Engineer: The surface this antibody Fv covers is a patch of loops and neighbouring helices on the bacterial N-6 adenine-specific DNA methylase YitW.

Target: MNKKDQIIEEIRKIYDPELPVNIYELGLIYDVTVENDNFAKIKMTLTTPNCPVAESLPKEVKEGAMQVEGIEDVDLELVWDPPWNKDMMSEAAKLELNL

Starting Fv: VH: QVQLVQSGAEVKKPGASVKVSCKASGYTFTDYTINWMRQAPGQGLEWMGWIHPFLDVRTYADKFQGRVTFTLDTSISTAYMELSRLRSDDTAVYYCARLVAPYYPPDSGKWGQGTLVTVSS VL: DVVMTQSPLSLPVTLGQPASISCRSSQSLLRDDGYTLLHWYLQKPGQSPQLLIYLASNRGWGVPDRFSGSGSGTDFTLKISRVEAEDVGVYYCMQELGKTHTFGQGTKLEIK

The two are predicted to dock like this:
């Protein structure tokens, strides 16, 4: 499993505080790239701009990505474009939430 | 200073419906789920379900599926629980609540004061 | 649904003595992020429930340190090191694994 996939597996362990769905299945991760085999770049969003975990959730994502062997630094960018919407959830997440 | 203020006590006949309101203040209403619980006299707490105001997603406990409906009026930060085809064993105090969650401050959870619904003939 | 079983259901205690309440779940409450989705509530007479312990072992806001929670997997314990008169009420464990939540039956603590 390459480093990008290992980062995604760490992110799958991070849950939304209000929904029983991990943030990857929720569609909050817009991009994951690994440069020079040791530097990760992650673009993510939140379900709303006023999310009460706007500070802690991105920190959890960065810390999770740092758990991957060989990753030395992570550049995490919180973005608002495009705005998140529920169609971005995986089909499994939609079924879990009866959507 | 998060607050959840519920509507007043109700007396209903069997077969009727009741709608309990839960008005939120002190936070951004659409950011948090609202859970509904009830407690019959002398009995334990029973979870009825939750609603997410922004996503408009609902989960009902199996026991109440088909009889309970959660609705919202986001313009006044209010959640509603409606229970239909009432029976005498639906007599209970009904609560709305924001529950504590991982990543939240430890004082983030809050319960409403409760609404007594009495079902009698 | 996850079944939560509390014991004892009635707990008479002498003031100043310790108390212990057990809660058992029908399946593990450990989520794959390492959090154990088990909480304890106290409902004092005539009041709404209030949080005591969240995520198995963390005290809620303003909860005295004589209260402690422990356990993992399926077996959990709430302990009160020295019972005071204000501790009278019904104690509930609650699980929130997945999309549904379940309370235990409640343990009524009384001063004898």
């Amino acid at each position: 499993m390459n480093k990008k996939d290992q980062i995604i597996e760490e992110i799958r362990k991070i849950y939304d505080p209000e929904l029983p769905v991990n943030i990857y299945e929720l569609g909050l991760i817009y991009d994951v790239t690994v440069e020079n085999d040791n530097f990760a770049k992650i673009k993510m969003t939140l379900t709303t701009p006023n999310c009460p975990v706007a500070e802690s959730l991105p920190k959890e994502v960065k810390e999770g990505a740092m758990q991957v062997e060989g990753i030395e630094d992570v550049d995490l960018e919180l973005v608002w474009d495009p705005p998140w919407n529920k169609d971005m959830m995986s089909e499994a997440a939609k079924l879990e939430l009866n959507l | 200073q998060v607050q959840l203020v519920q509507s007043g006590a109700e007396v209903k006949k069997p077969g009727a419906s009741v709608k309990v309101s839960c008005k939120a203040s002190g936070y951004t209403f659409t950011d948090y789920t609202i859970n509904w619980m009830r407690q019959a006299p002398g009995q334990g707490l029973e979870w009825m379900g939750w609603i997410h105001p922004f996503l408009d997603v609902r989960t009902y406990a199996d026991k109440f599926q088909g009889r309970v409906t959660f609705t919202l009026d986001t313009s006044i930060s209010t959640a509603y629980m409606e229970l239909s085809r009432l029976r005498s064993d639906d007599t209970a105090v009904y609560y709305c609540a924001r529950l504590v969650a991982p990543y939240y401050p430890p004082d983030s959870g809050k319960w409403g004061q409760g609404t007594l619904v009495t079902v009698s003939s | 649904d996850v079944v939560m079983t509390q014991s004892p259901l009635s707990l008479p205690v002498t003031l100043g003595q310790p108390a212990s309440i057990s809660c058992r779940s029908s399946q593990s409450l450990l989520r794959d992020d390492g959090y154990t989705l088990l909480h304890w509530y106290l409902q004092k007479p005539g009041q709404s429930p209030q949080l005591l312990i969240y995520l198995a072992s963390n005290r809620g806001w303003g909860v005295p340190d004589r209260f402690s929670g422990s356990g993992s997997g399926t077996d959990f314990t709430l302990k009160i090191s020295r019972v005071e008169a204000e501790d009278v009420g019904v104690y509930y464990c609650m699980q929130e694994l997945g999309k549904t939540h379940t309370f235990g039956q409640g343990t009524k603590l009384e001063i004898k």

Analyst: Nothing here is measured; structures and outcomes alike are computed predictions. Numbering is sequential along each chain, without an antibody scheme.

Engineer: Verdict on heavy-chain T33L/H52F?

Analyst: Predicted neutral, so the parent sequence stays. Heavy-chain Leu33 keeps the backbone hydrogen bond to target Glu18 but loses threonine's side-chain bond. Heavy-chain Phe52 adds packing on that glutamate, perhaps compensating.

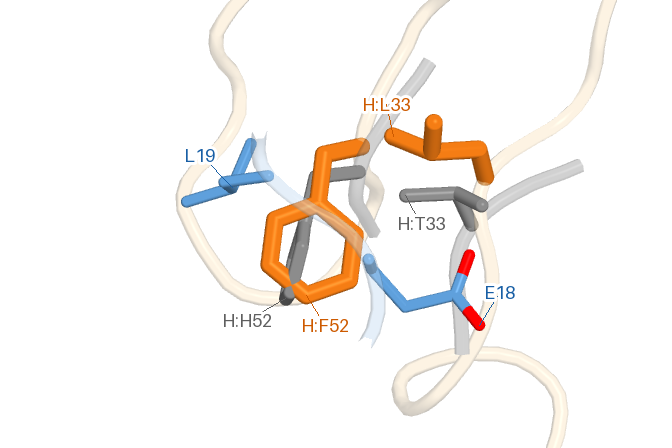
Heavy-chain T33L/H52F beside target Glu18 and Leu19, with old side chains gray, new ones orange and target residues blue. Throughout, dashed lines are the polar contacts of just the one model drawn; only those that persist from model to model count as bonds in the text.

Engineer: With heavy-chain L55M/Y103K, would binding get stronger?

Analyst: Yes, in the prediction, and this becomes the parent sequence. The flexible methionine keeps leucine's contacts and adds packing on target Lys86 and Met89. The lysine forms a salt bridge with target Glu60, where tyrosine only packs. Either could be responsible.

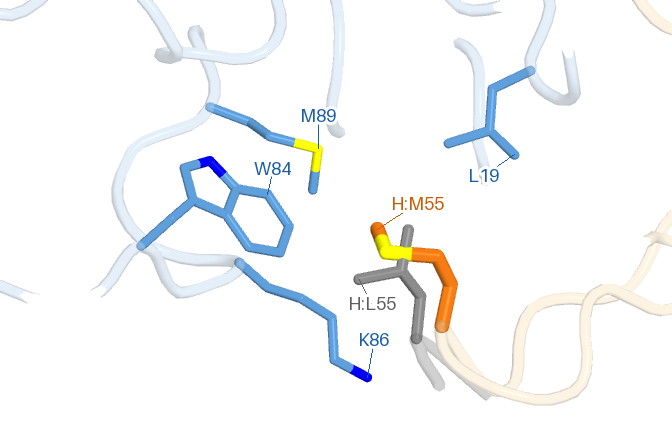
Heavy-chain L55M among target Leu19, Trp84, Lys86 and Met89.

Engineer: Is binding preserved with heavy-chain P102K and light-chain K99H?

Analyst: No, predicted binding is greatly reduced. In the parent sequence, the proline grazes target Pro17 and the lysine hydrogen-bonds to target Glu96 and Asn98. The variant has no reliable placement, so its contacts cannot explain the loss.

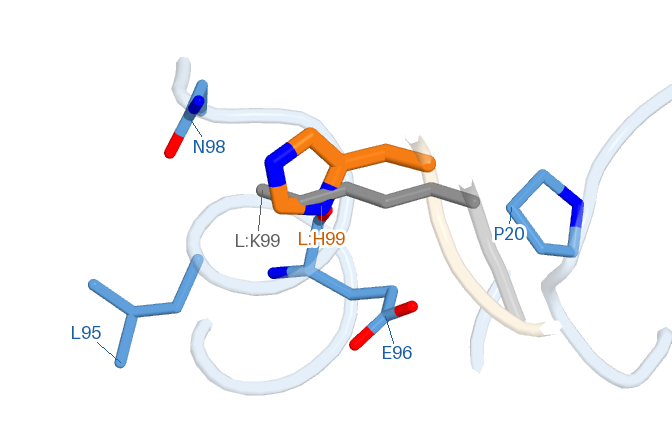
Light-chain K99H near target Glu96 and Asn98.

Engineer: Does heavy-chain M55F with light-chain E96R make a weaker binder?

Analyst: A stronger one is predicted, and both carry forward. The phenylalanine lies against target Leu19, Leu26, Leu28, Thr47 and Trp84, a largely hydrophobic cluster that plausibly suits a broad ring. The arginine only brushes target Glu18, though replacing a negative charge nearby may help.

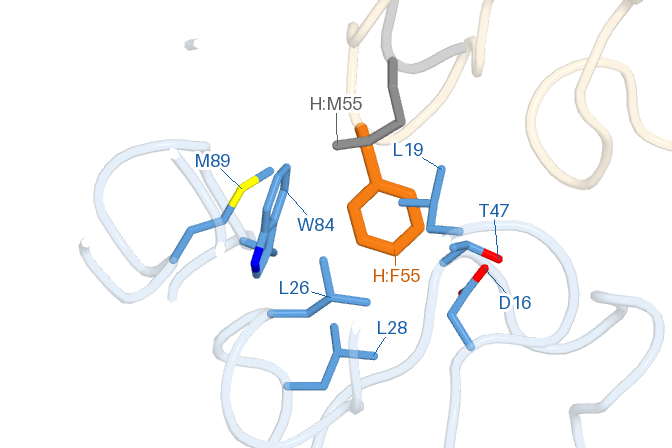
Heavy-chain M55F among target Leu19, Leu26, Leu28 and Trp84.

Engineer: Is binding better or worse with heavy-chain D56E and light-chain D33Y?

Analyst: Far worse, as modelled. Heavy-chain Asp56 makes a salt bridge with target Lys86, and light-chain Asp33 rests on target Tyr15. The variant's position is too uncertain to show what the replacements do.

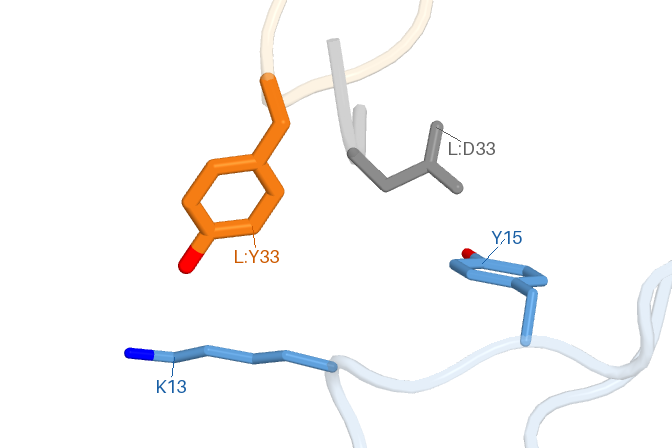
Light-chain D33Y near target Lys13 and Tyr15, overlaid on the parent sequence's pose.

Engineer: Verdict on heavy-chain D31H/Y32M?

Analyst: Predicted detrimental. The aspartate hydrogen-bonds to target Thr47 and Thr48, while histidine keeps only the latter bond. Methionine trades tyrosine's packing on target Pro52 for Glu18, and heavy-chain Tyr104 loses its hydrogen bond to that glutamate.

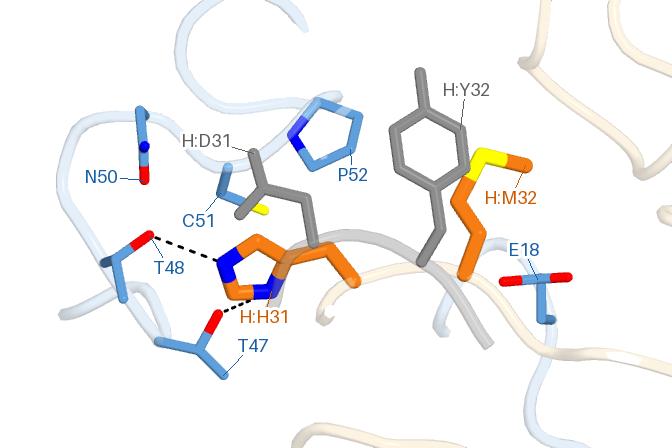
Heavy-chain D31H/Y32M beside target Glu18, Thr47, Thr48 and Pro52.

Engineer: Would heavy-chain F54W/Y104V strengthen binding?

Analyst: No, it is expected to weaken. The tyrosine spans target Pro17, Glu18, Pro52 and Val53, whereas the small valine reaches only Pro52 and has no hydroxyl to bond with Glu18. Tryptophan also gives up phenylalanine's contact with target Trp84.

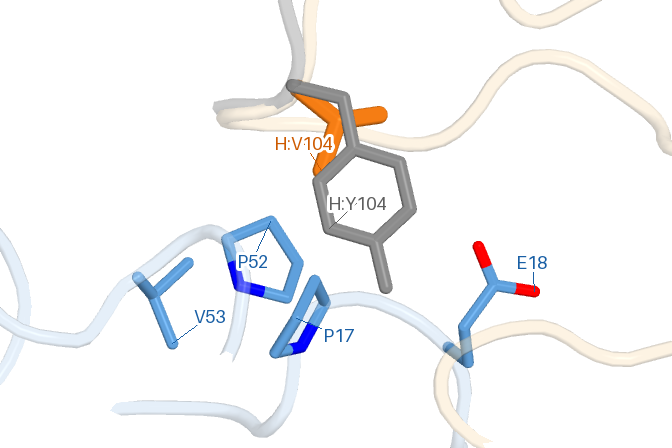
Heavy-chain Y104V beside target Pro17, Glu18, Pro52 and Val53.

Engineer: Does binding hold up with light-chain R31L/G98I?

Analyst: No, it drops in the prediction. Isoleucine adds packing on target Glu18, Leu19 and Pro20, but light-chain positions 31 to 33 all let go of target Tyr15, which may outweigh that gain.

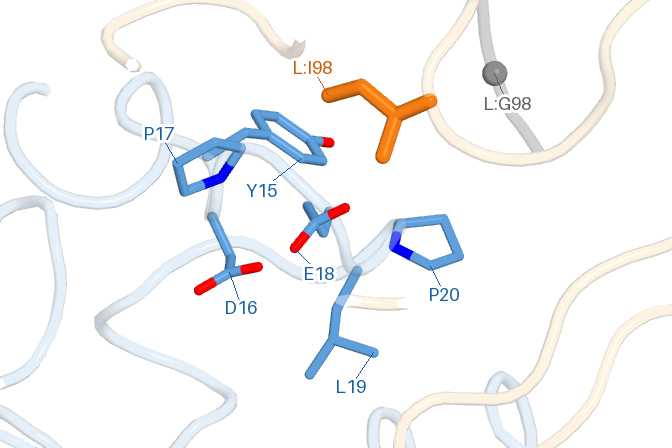
Light-chain G98I near target Glu18, Leu19 and Pro20, with the earlier binder overlaid on the new pose.

Engineer: Does light-chain R31K/K99L weaken the binder?

Analyst: It is predicted to strengthen it, giving a new parent sequence. Light-chain Lys31 retains the contact with target Tyr15. Leucine exchanges hydrogen bonds to target Glu96 and Asn98 for packing on Pro20 and Leu97, nonpolar partners that probably suit it.

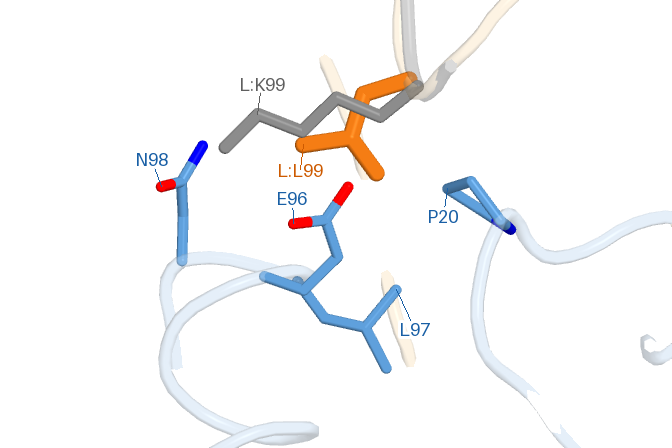
Light-chain K99L among target Pro20, Glu96, Leu97 and Asn98.

Engineer: Better or worse with heavy-chain P102D/Y104G?

Analyst: Much worse, by prediction. The aspartate gains a backbone hydrogen bond with target Pro17, but glycine retains none of the tyrosine's contacts. As with valine, losing the ring is a likely cause, though neither variant isolates it.

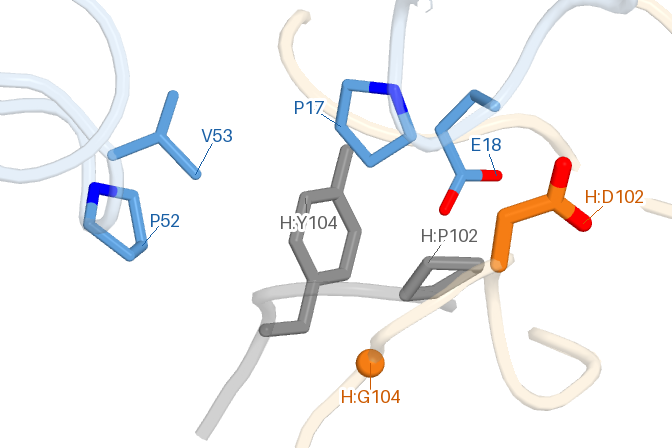
Heavy-chain P102D/Y104G beside target Pro17, Glu18, Pro52 and Val53.

Engineer: Verdict on heavy-chain F55L with light-chain L99K?

Analyst: Strongly detrimental, as computed. Both restore starting residues. Leucine fails to reach target Leu26, Leu28 and Thr47, while lysine leaves target Leu97 and bonds to the Glu96 backbone again. Hydrophobic coverage seems to matter more here than the recovered hydrogen bonds.

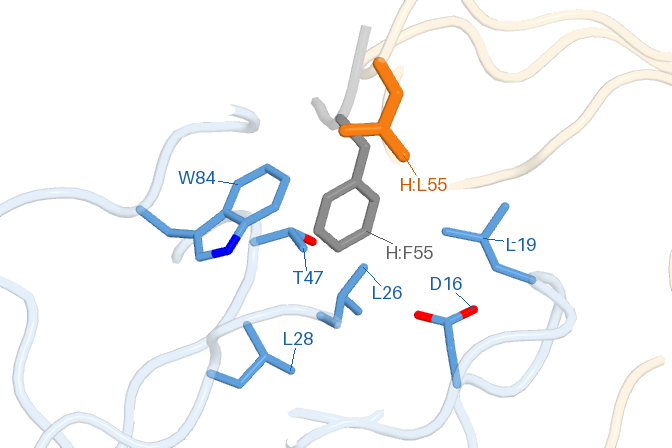
Heavy-chain F55L among target Leu19, Leu26, Leu28 and Trp84.

Engineer: Would binding get stronger with heavy-chain F54N and light-chain D33L?

Analyst: No, it is predicted to weaken sharply. The variant removes a ring lying against target Thr47 and Trp84 and an aspartate touching target Tyr15. It cannot be placed with confidence, so the cause stays open.

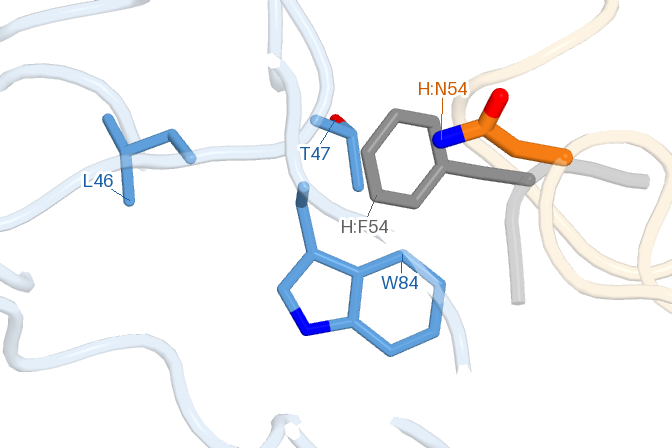
Heavy-chain F54N near target Leu46, Thr47 and Trp84, overlaid on the parent sequence's pose.

Engineer: Is binding preserved with heavy-chain D31H/T33H?

Analyst: No, modelled binding falls steeply. Heavy-chain His33 keeps threonine's contacts with target Glu18, but heavy-chain His31 replaces aspartate's hydrogen bonds to target Thr47, Thr48 and Cys51 with a bond to the Asn50 backbone. The ring may fit this loop poorly. Heavy-chain Tyr104 also loses its bond to target Glu18.

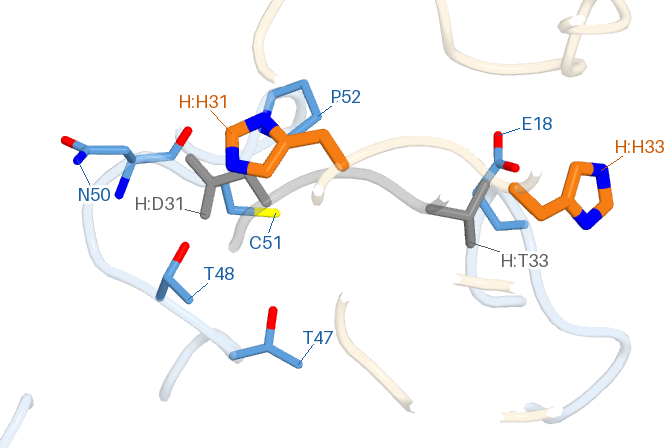
Heavy-chain D31H/T33H beside target Glu18, Thr48, Asn50 and Cys51.

Engineer: Does heavy-chain D56T with light-chain D32L make a weaker binder?

Analyst: Yes, far weaker in the prediction. Neither new residue holds a steady contact. The light-chain aspartate only skims target Tyr15, so losing the heavy-chain salt bridge and backbone bond to target Lys86 seems the likelier cause.

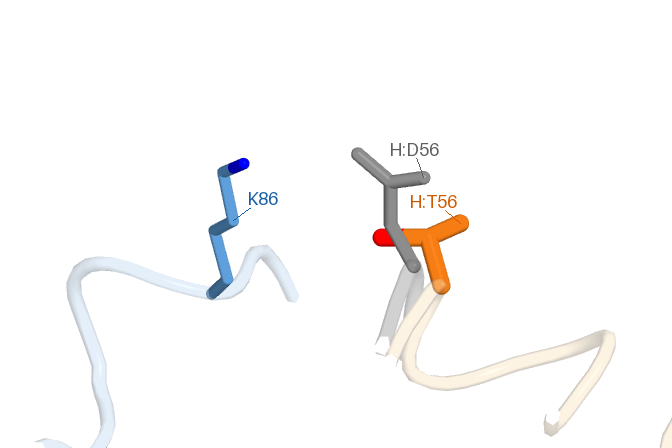
Heavy-chain D56T beside target Lys86.

Engineer: Better or worse with heavy-chain D31Q and light-chain D32W?

Analyst: Worse, as modelled. Tryptophan gains packing on target Lys13 and Tyr15, but the longer, uncharged glutamine loses the hydrogen bonds to target Thr47, Thr48 and Cys51. Heavy-chain Thr33 also loses its backbone bond to target Glu18.

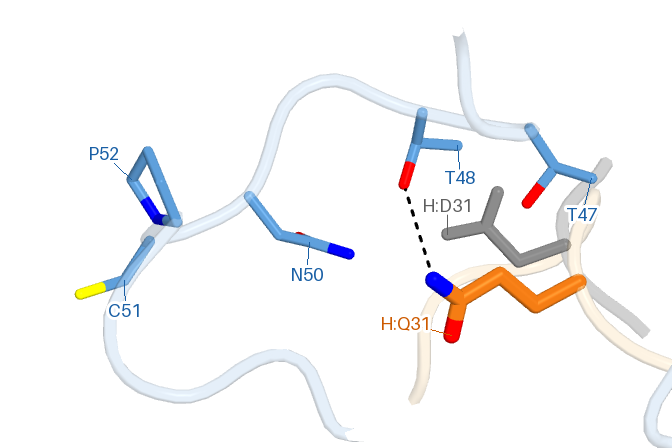
Heavy-chain D31Q near target Thr47, Thr48 and Cys51.

Engineer: Verdict on heavy-chain R58G/G109D?

Analyst: Predicted beneficial, and both join the parent sequence. Neither position steadily touches the target before or after, so direct contacts do not explain it. New hydrogen bonds, from heavy-chain Thr28 to target Asn50 and from light-chain Arg96 to the target Glu18 backbone, suggest an indirect effect on the binder's loops.

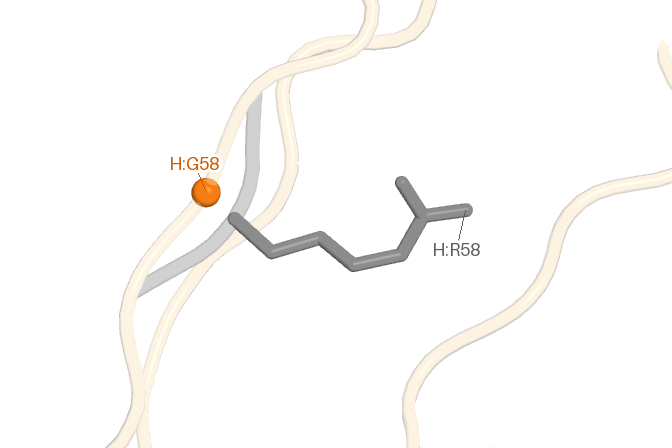
Heavy-chain R58G, with no target residue close enough to draw.

Engineer: Would heavy-chain T33S with light-chain R96K strengthen binding?

Analyst: No, weaker binding is expected. Serine keeps the hydrogen bonds to target Glu18 but loses the packing, presumably for want of threonine's methyl group. The shorter lysine loses arginine's bond to that glutamate's backbone.

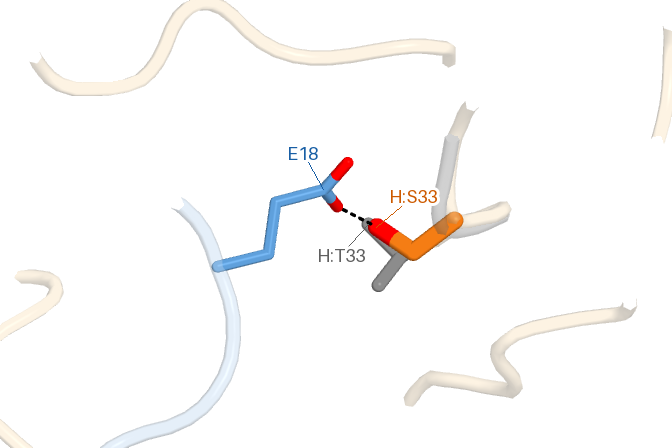
Heavy-chain T33S beside target Glu18.

Engineer: Is binding preserved with heavy-chain D31S/Y32F?

Analyst: No, it is predicted to decline. Phenylalanine still rests on target Pro52, but serine hydrogen-bonds only to target Thr48. The thinner network at heavy-chain position 31 is the more plausible cause.

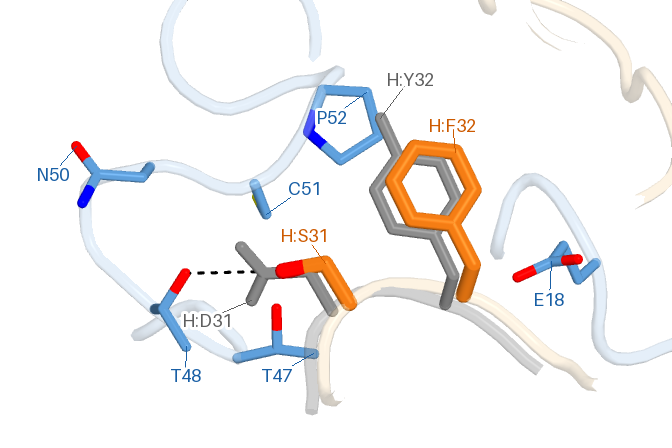
Heavy-chain D31S/Y32F beside target Thr47, Thr48, Cys51 and Pro52.

Engineer: Which design is best overall?

Analyst: The one carrying heavy-chain L55F/R58G/Y103K/G109D and light-chain R31K/E96R/K99L. It is predicted to be far better than the start, with a confidently modelled interface.

Final Fv: VH: QVQLVQSGAEVKKPGASVKVSCKASGYTFTDYTINWMRQAPGQGLEWMGWIHPFFDVGTYADKFQGRVTFTLDTSISTAYMELSRLRSDDTAVYYCARLVAPKYPPDSDKWGQGTLVTVSS VL: DVVMTQSPLSLPVTLGQPASISCRSSQSLLKDDGYTLLHWYLQKPGQSPQLLIYLASNRGWGVPDRFSGSGSGTDFTLKISRVEAEDVGVYYCMQRLGLTHTFGQGTKLEIK

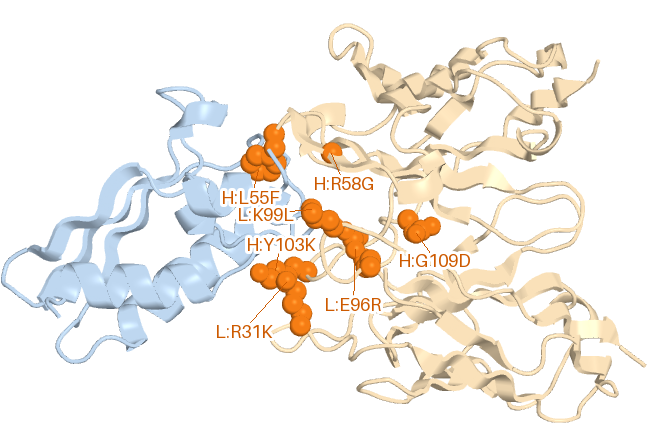
The whole final complex, with the target pale blue, the binder pale orange and side chains that differ from the start as orange spheres.

Engineer: What does this target want from a binder?

Analyst: Substitutions come in pairs, so individual roles are inferred. The predictions favor phenylalanine at heavy-chain 55 for the hydrophobic cluster around target Leu19 and Trp84, with heavy-chain Phe54 alongside, and leucine at light-chain 99 against target Pro20 and Leu97. Around target Glu18, they favor the hydrogen bonding of heavy-chain Thr33 and Tyr104 and light-chain Arg96, with the tyrosine ring also spanning target Pro17 and Pro52.

They also favor short acidic side chains at heavy-chain 31, for the loop around target Thr48, and heavy-chain 56, for target Lys86, plus lysine at heavy-chain 103 opposite target Glu60. They argue against replacing those aspartates, even conservatively, shrinking the rings at heavy-chain 54, 55 or 104, or gaining packing elsewhere at the cost of the light chain's contact with target Tyr15.